# Shaping a nanobody against ThiS

A serine on a helix of ThiS, a bacterial sulfur carrier protein, sits at the heart of this site, touched by three residues of the starting nanobody. Beside it lie a tyrosine and a strand that alternates isoleucines with charged residues. All structures and outcomes here are model predictions, untested by experiment.

Target: MQVQVNSEKIEIEEGLTIDKFFFSYANKEARGVALAVNDSVVSRKDWAQTVLHENDRILIITATQGG

Starting nanobody: QVQLVESGGGLVQAGGSLRLSCAVSGRTSSTNGMGWFRQAPGKEREFVAGIGSSGSFTYVADSAKGRFTISRDNAKNSVYLQMDSLKPEDTALYYCAANKAGAYIVPTSEGSYNYWGQGTQVTVSS

The predicted pose of the binder on its target:
Amino acid sequence: MQVQVNSEKIEIEEGLTIDKFFFSYANKEARGVALAVNDSVVSRKDWAQTVLHENDRILIITATQGG
Amino acid sequence: QVQLVESGGGLVQAGGSLRLSCAVSGRTSSTNGMGWFRQAPGKEREFVAGIGSSGSFTYVADSAKGRFTISRDNAKNSVYLQMDSLKPEDTALYYCAANKAGAYIVPTSEGSYNYWGQGTQVTVSS
């Protein structure tokens, strides 16, 4: 199924949860990362329980340092 | 560093079959997702097929669905594109590419791929 990540179209396995998606997409820890689906932020504690759907719009934001 | 070398291209008659191979070399090859792209003369490079790092998830572009099959053999550090029922419009330079994505996704944009081979020519005569 297709989703959009930071304006990029990506094919993913159906029924994929956010935590598995992020691990595959970023191939690293989620430290300092915020993630929104369809303009709603999903708390990291909820990633394993949140299933992605066809045409979801995913925004991945790296936290700024300092400042 | 990852190096990609395509092989198996050539001239084939319409309706024929061809198998492309992509040899992956370097320190780490089994953790990359892989894809095949092609570029016909005068056209933009387009996605053909992709496979996740474990080999369990694949995606084939609509123009090739049912005719092309992507597979991988991580023990041999190789990725394959089996092309059946070839048409003249399949004529293109075929590129193997690698991304940093894992097992469950296939990016379809060329900008998502970090490493590229030099390409192998496939020519399908009518």

Numbering is sequential along each chain, not by an antibody scheme. Residues named from 1 to 27 belong to the target. The binder contributes positions 57–59 in its CDR2 loop and 100–112 in CDR3. Each trial alters the template, the best design so far, and is compared with it.

## Trial 1: serine in place of Tyr104, leucine in place of Val106

Binder Tyr104 packs against target Leu16, Lys20 and Ser24 and hydrogen-bonds to Glu13 and Ser24. Val106 pairs its backbone with Glu11. Is this variant predicted to bind less well than the template?

Result: Yes, less well, and no reliable pose emerges. Losing the aromatic ring is a plausible cause, but the two substitutions cannot be separated.

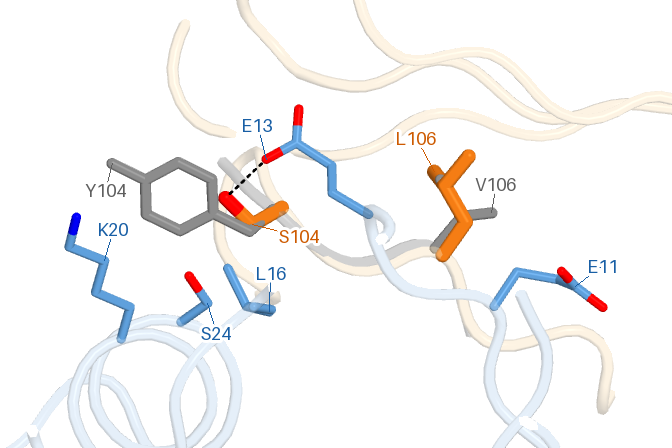
Serine in place of Tyr104 and leucine in place of Val106 near target Glu11, Glu13 and Ser24, with old side chains gray, new ones orange and target residues blue. The close-ups each come from a single predicted structure, whose polar contacts are dashed; the text follows the consensus of the predictions, so the two can differ.

## Trial 2: asparagine in place of Tyr59

Binder Tyr59 rests against target Glu11. Is the asparagine variant a stronger predicted binder?

Result: No, a weaker one, with an uncertain pose. The short amide probably cannot cover Glu11 as the ring does.

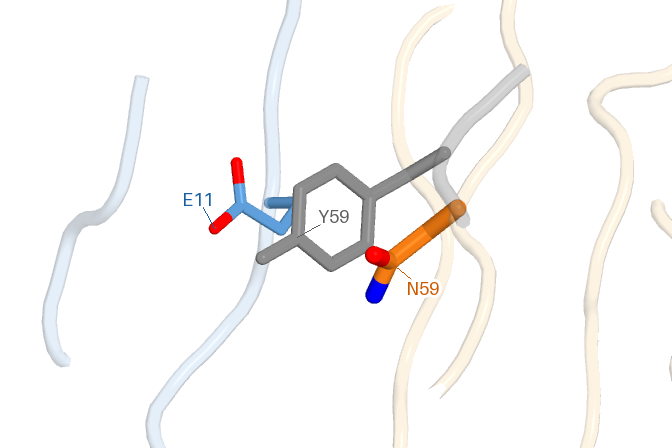
Asparagine in place of Tyr59, beside target Glu11.

## Trial 3: tyrosine in place of Phe57

Binder Phe57 lies across target Glu11, Ile12 and Glu13. Is an added hydroxyl bad news for predicted binding?

Result: Yes, it suffers, and the binder cannot be placed with confidence. This spot may favor a wholly nonpolar side chain.

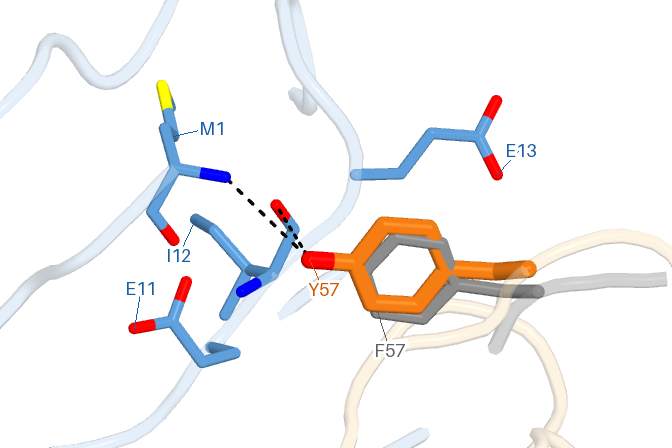
Tyrosine in place of Phe57, with target Glu11, Ile12 and Glu13.

## Trial 4: phenylalanine in place of Thr108

Binder Thr108 hydrogen-bonds to the backbone of target Lys9. Suppose phenylalanine stands here. Is a poorer binder expected?

Result: Yes, a far poorer one, without a dependable pose. A rigid ring with no polar group may fit badly beside this charged strand.

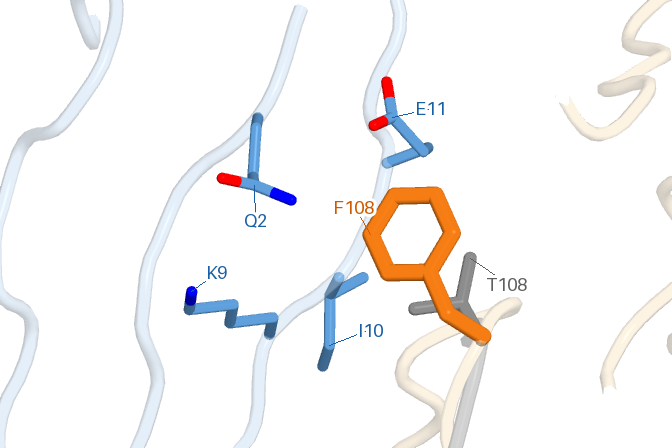
Phenylalanine in place of Thr108, laid onto the earlier design's pose, with target Gln2, Lys9, Ile10 and Glu11.

## Trial 5: proline in place of Ala103

Binder Ala103 only grazes target Ser24. Is the proline variant predicted to bind less well?

Result: No, better. Proline packs against target Phe23, adding nonpolar contact and perhaps stiffening CDR3 in a useful shape. Pro103 enters the template.

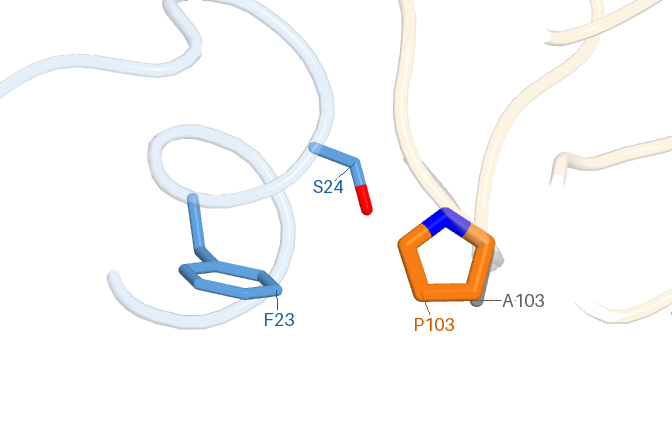
Proline in place of Ala103, with target Phe23 and Ser24.

## Trial 6: alanine in place of Ser109

Binder Ser109 lightly brushes target Lys9. Is the alanine variant a stronger predicted binder?

Result: No, it binds about as well. Alanine skims Glu8, and the backbone hydrogen bond between binder Thr108 and target Lys9 disappears. Neither that bond nor the serine hydroxyl seems essential. The template keeps Ser109.

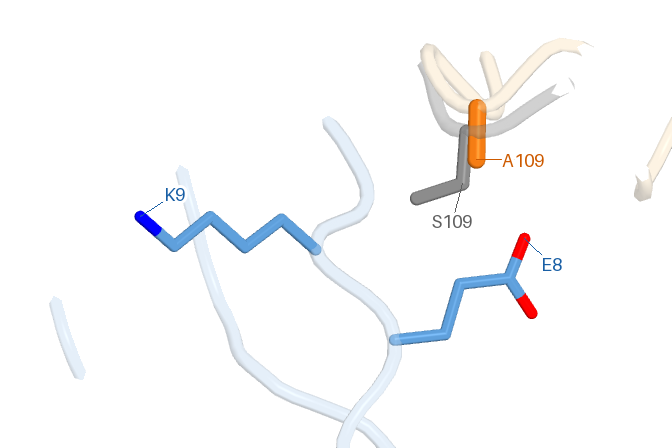
Alanine in place of Ser109, with target Glu8 and Lys9.

## Trial 7: serine in place of Thr58, arginine in place of Ser109

Binder Thr58 has no lasting target contact, and Ser109 just reaches Lys9. Is this pair bad news for predicted binding?

Result: No, it is neutral, and the template stands. Ser58 makes no steady contact either. Arg109 packs against target Glu8 and forms a salt bridge with it, while Thr108 again loses its backbone bond. Water may weaken a charge pair at the interface's rim.

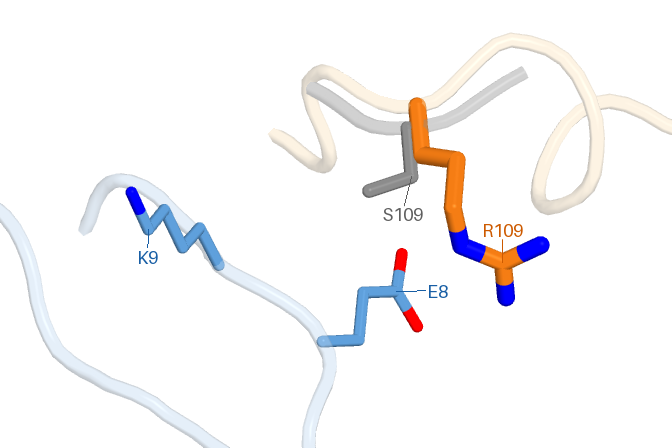
Arginine in place of Ser109, with target Glu8 and Lys9.

## Trial 8: serine in place of Pro103

Binder Pro103 leans on target Phe23. Suppose serine replaces it. Is a poorer binder expected?

Result: Yes, a poorer one. Serine loses Phe23 and scarcely meets Ser24. Like the earlier alanine, it lacks proline's ring, which suggests that the ring's packing or rigidity matters.

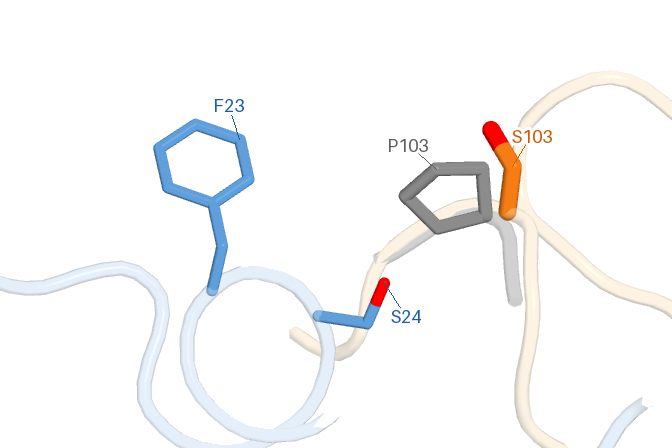
Serine in place of Pro103, with target Phe23 and Ser24.

## Trial 9: serine in place of Thr58, glycine in place of Lys100

Binder Thr58 has no steady partner, while Lys100 grazes target Ser24 and Asn27. Is this variant predicted to bind less well?

Result: No, about as well. Ser58 still lacks a partner, and Gly100 brushes Ser24. Both original side chains appear to contribute little, and neither substitution is kept.

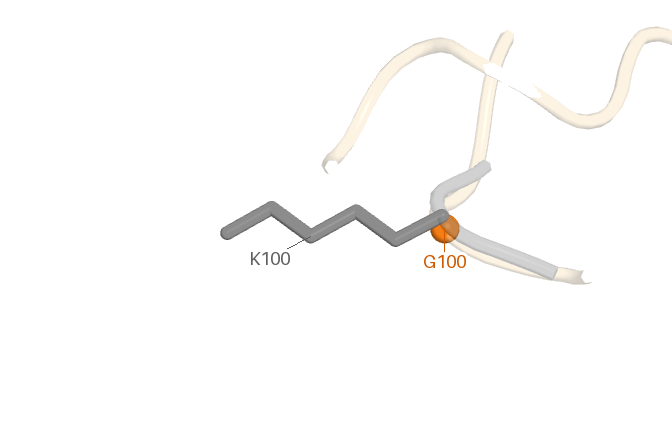
Glycine in place of Lys100, with no target residue close enough to draw.

## Trial 10: methionine in place of Gly102

Binder Gly102 makes a backbone-to-backbone hydrogen bond with target Ser24. Is the methionine variant a stronger predicted binder?

Result: No, a much weaker one. The bond vanishes, leaving only a glancing contact. The close approach may depend on glycine's small size or backbone freedom.

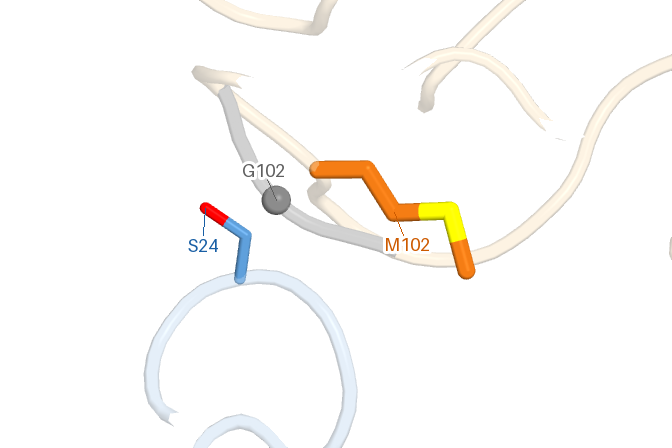
Methionine in place of Gly102, beside target Ser24.

## Trial 11: asparagine in place of Pro103, phenylalanine in place of Ile105

Binder Pro103 contacts target Phe23, and Ile105 nestles among Ile10, Ile12, Phe21, Ser24 and Tyr25. Is this pair bad news for predicted binding?

Result: Yes, it suffers badly, and no convincing pose is found. Phenylalanine may overfill the pocket, but proline is lost too, so the blame cannot be assigned.

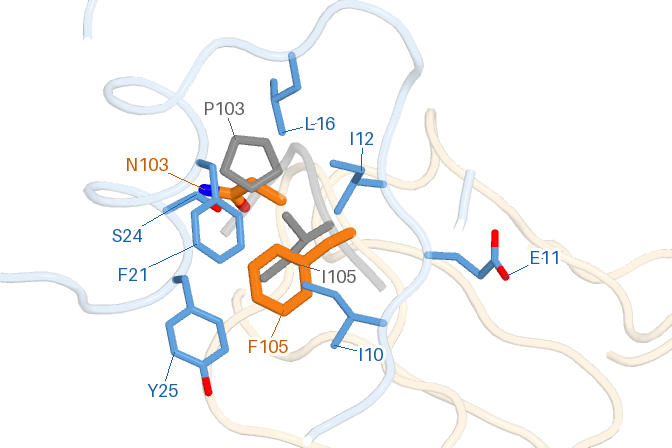
Phenylalanine in place of Ile105 and asparagine in place of Pro103, with target Ile10, Ile12, Phe21, Ser24 and Tyr25.

## Trial 12: lysine in place of Pro107

Binder Pro107 skims target Glu8, Lys9 and Ile10. Suppose lysine stands here. Is a poorer binder expected?

Result: No, a better one. Lysine packs against target Tyr25, and binder Tyr104 gains packing with Glu13, although Thr108 loses its backbone bond to Lys9. The long side chain probably helps by reaching a ring that proline misses. Lys107 joins the template.

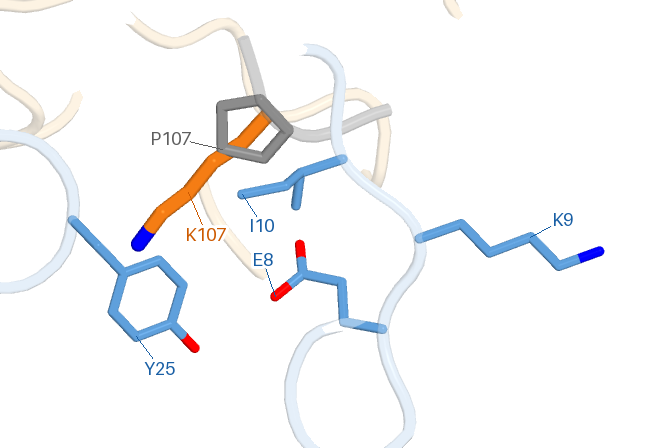
Lysine in place of Pro107, with target Glu8, Lys9, Ile10 and Tyr25.

## Trial 13: arginine in place of Phe57

Binder Phe57 still covers target Glu11, Ile12 and Glu13. Is the arginine variant predicted to bind less well?

Result: Yes, far less well. Yet arginine forms a salt bridge with Glu11 and packs against Ile12 and Glu13, while binder Lys107 gains contact with Ile10. These contacts do not explain the drop. As with tyrosine, a polar group may be costly here.

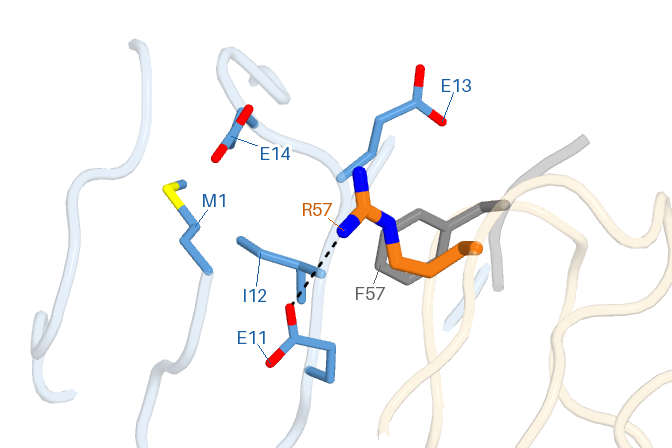
Arginine in place of Phe57, with target Glu11, Ile12, Glu13 and Glu14.

## Trial 14: valine in place of Ile105, lysine in place of Thr108

Binder Ile105 packs against target Ile10, Ile12, Ser24 and Tyr25, while Thr108 now only brushes Lys9 and Glu11. Is this variant a stronger predicted binder?

Result: Yes, stronger. Valine gives up both isoleucines but keeps Ser24 and Tyr25, and its backbone hydrogen-bonds to Ser24. Lys108 packs against Ile10 and Glu11, forms a salt bridge with Glu11 and hydrogen-bonds to Gln2. Binder Lys107 gains a hydrogen bond to Tyr25's backbone.

A flexible, positive side chain plausibly suits position 108 where phenylalanine does not, though neither substitution earns the credit alone. Both enter the template.

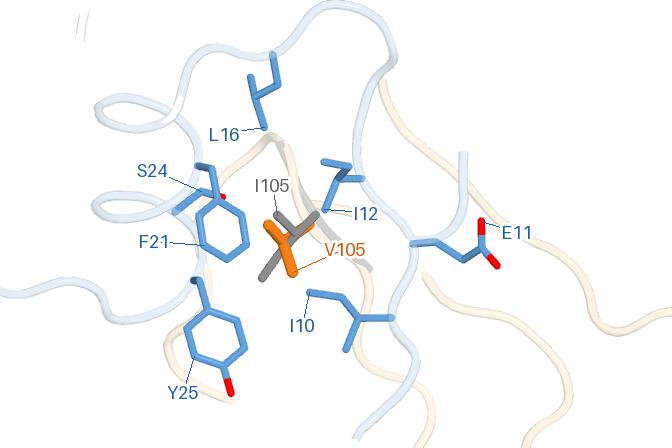
Valine in place of Ile105, with target Ile10, Ile12, Ser24 and Tyr25.

## Trial 15: proline in place of Gly102

The backbone of binder Gly102 hydrogen-bonds to target Ser24. Is proline bad news for predicted binding?

Result: Yes, it falls sharply, and the pose becomes unreliable. Proline has no backbone NH to donate and, like methionine, adds bulk and restricts the backbone, which this spot seems not to tolerate.

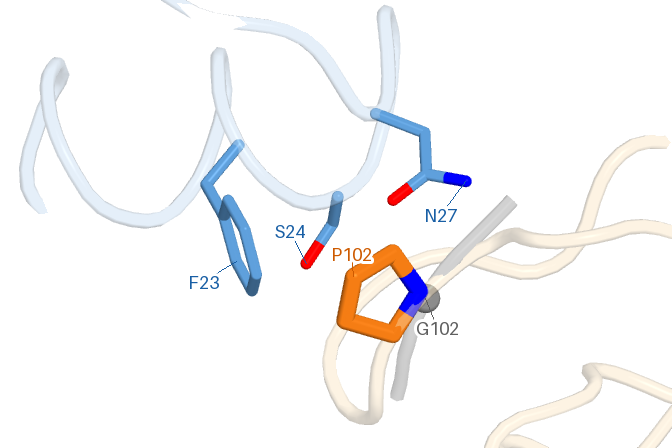
Proline in place of Gly102, with target Phe23, Ser24 and Asn27.

## Trial 16: asparagine in place of Ala101

Binder Ala101 makes faint contact with target Ser24. Suppose asparagine replaces it. Is a poorer binder expected?

Result: Yes, a poorer one. Asparagine hydrogen-bonds to the backbones of Ser24 and Tyr25, but binder Lys107 loses its own bond to Tyr25. The two side chains may compete for one partner. Ala101 stays.

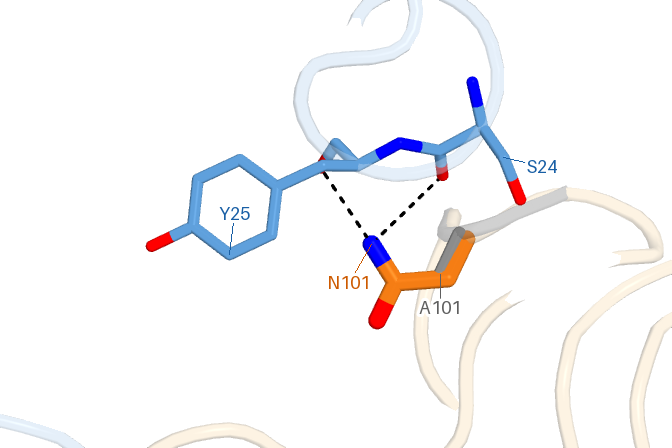
Asparagine in place of Ala101, with target Ser24 and Tyr25.

## What this target wants

The best design comes from trial 14 and carries Pro103, Val105, Lys107 and Lys108. It is predicted to bind far better than the start, with moderate confidence in the modelled interface.

Final nanobody: QVQLVESGGGLVQAGGSLRLSCAVSGRTSSTNGMGWFRQAPGKEREFVAGIGSSGSFTYVADSAKGRFTISRDNAKNSVYLQMDSLKPEDTALYYCAANKAGPYVVKKSEGSYNYWGQGTQVTVSS

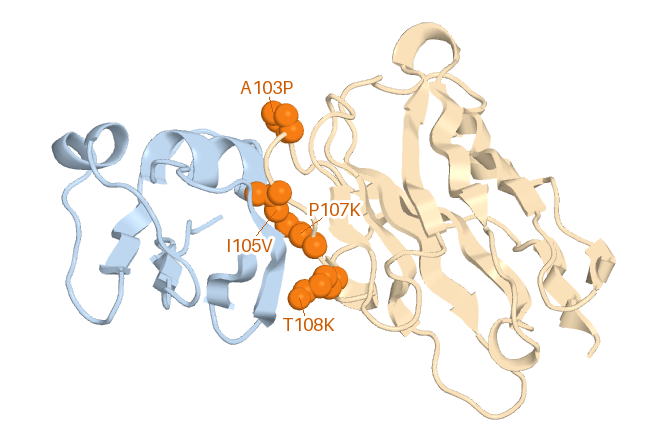
The final complex, with the target pale blue, the binder pale orange and side chains that differ from the start as orange spheres.

The predictions favor a CDR3 that grips both helix and strand through its backbone: Gly102, Tyr104 and Val105 bond to target Ser24, while Tyr104 and Val106 pair with Glu13 and Glu11. They favor glycine at 102, proline at 103 against Phe23, and lysine at 107 against Tyr25. Valine at 105 with lysine at 108 is supported as a pair. Tyr104's ring on Leu16 and Lys20 looks worth keeping, though it is never changed alone. In CDR2, Phe57 and Tyr59 are the preferred cover for Glu11 and its neighbors.

Binder positions 58, 100 and 109 appear tolerant of the substitutions tried. The predictions discourage polar groups at 57, asparagine at 59 or 101, anything larger than glycine at 102, phenylalanine at 108 and possibly bulk at 105. A new salt bridge or hydrogen bond does not by itself mean better predicted binding.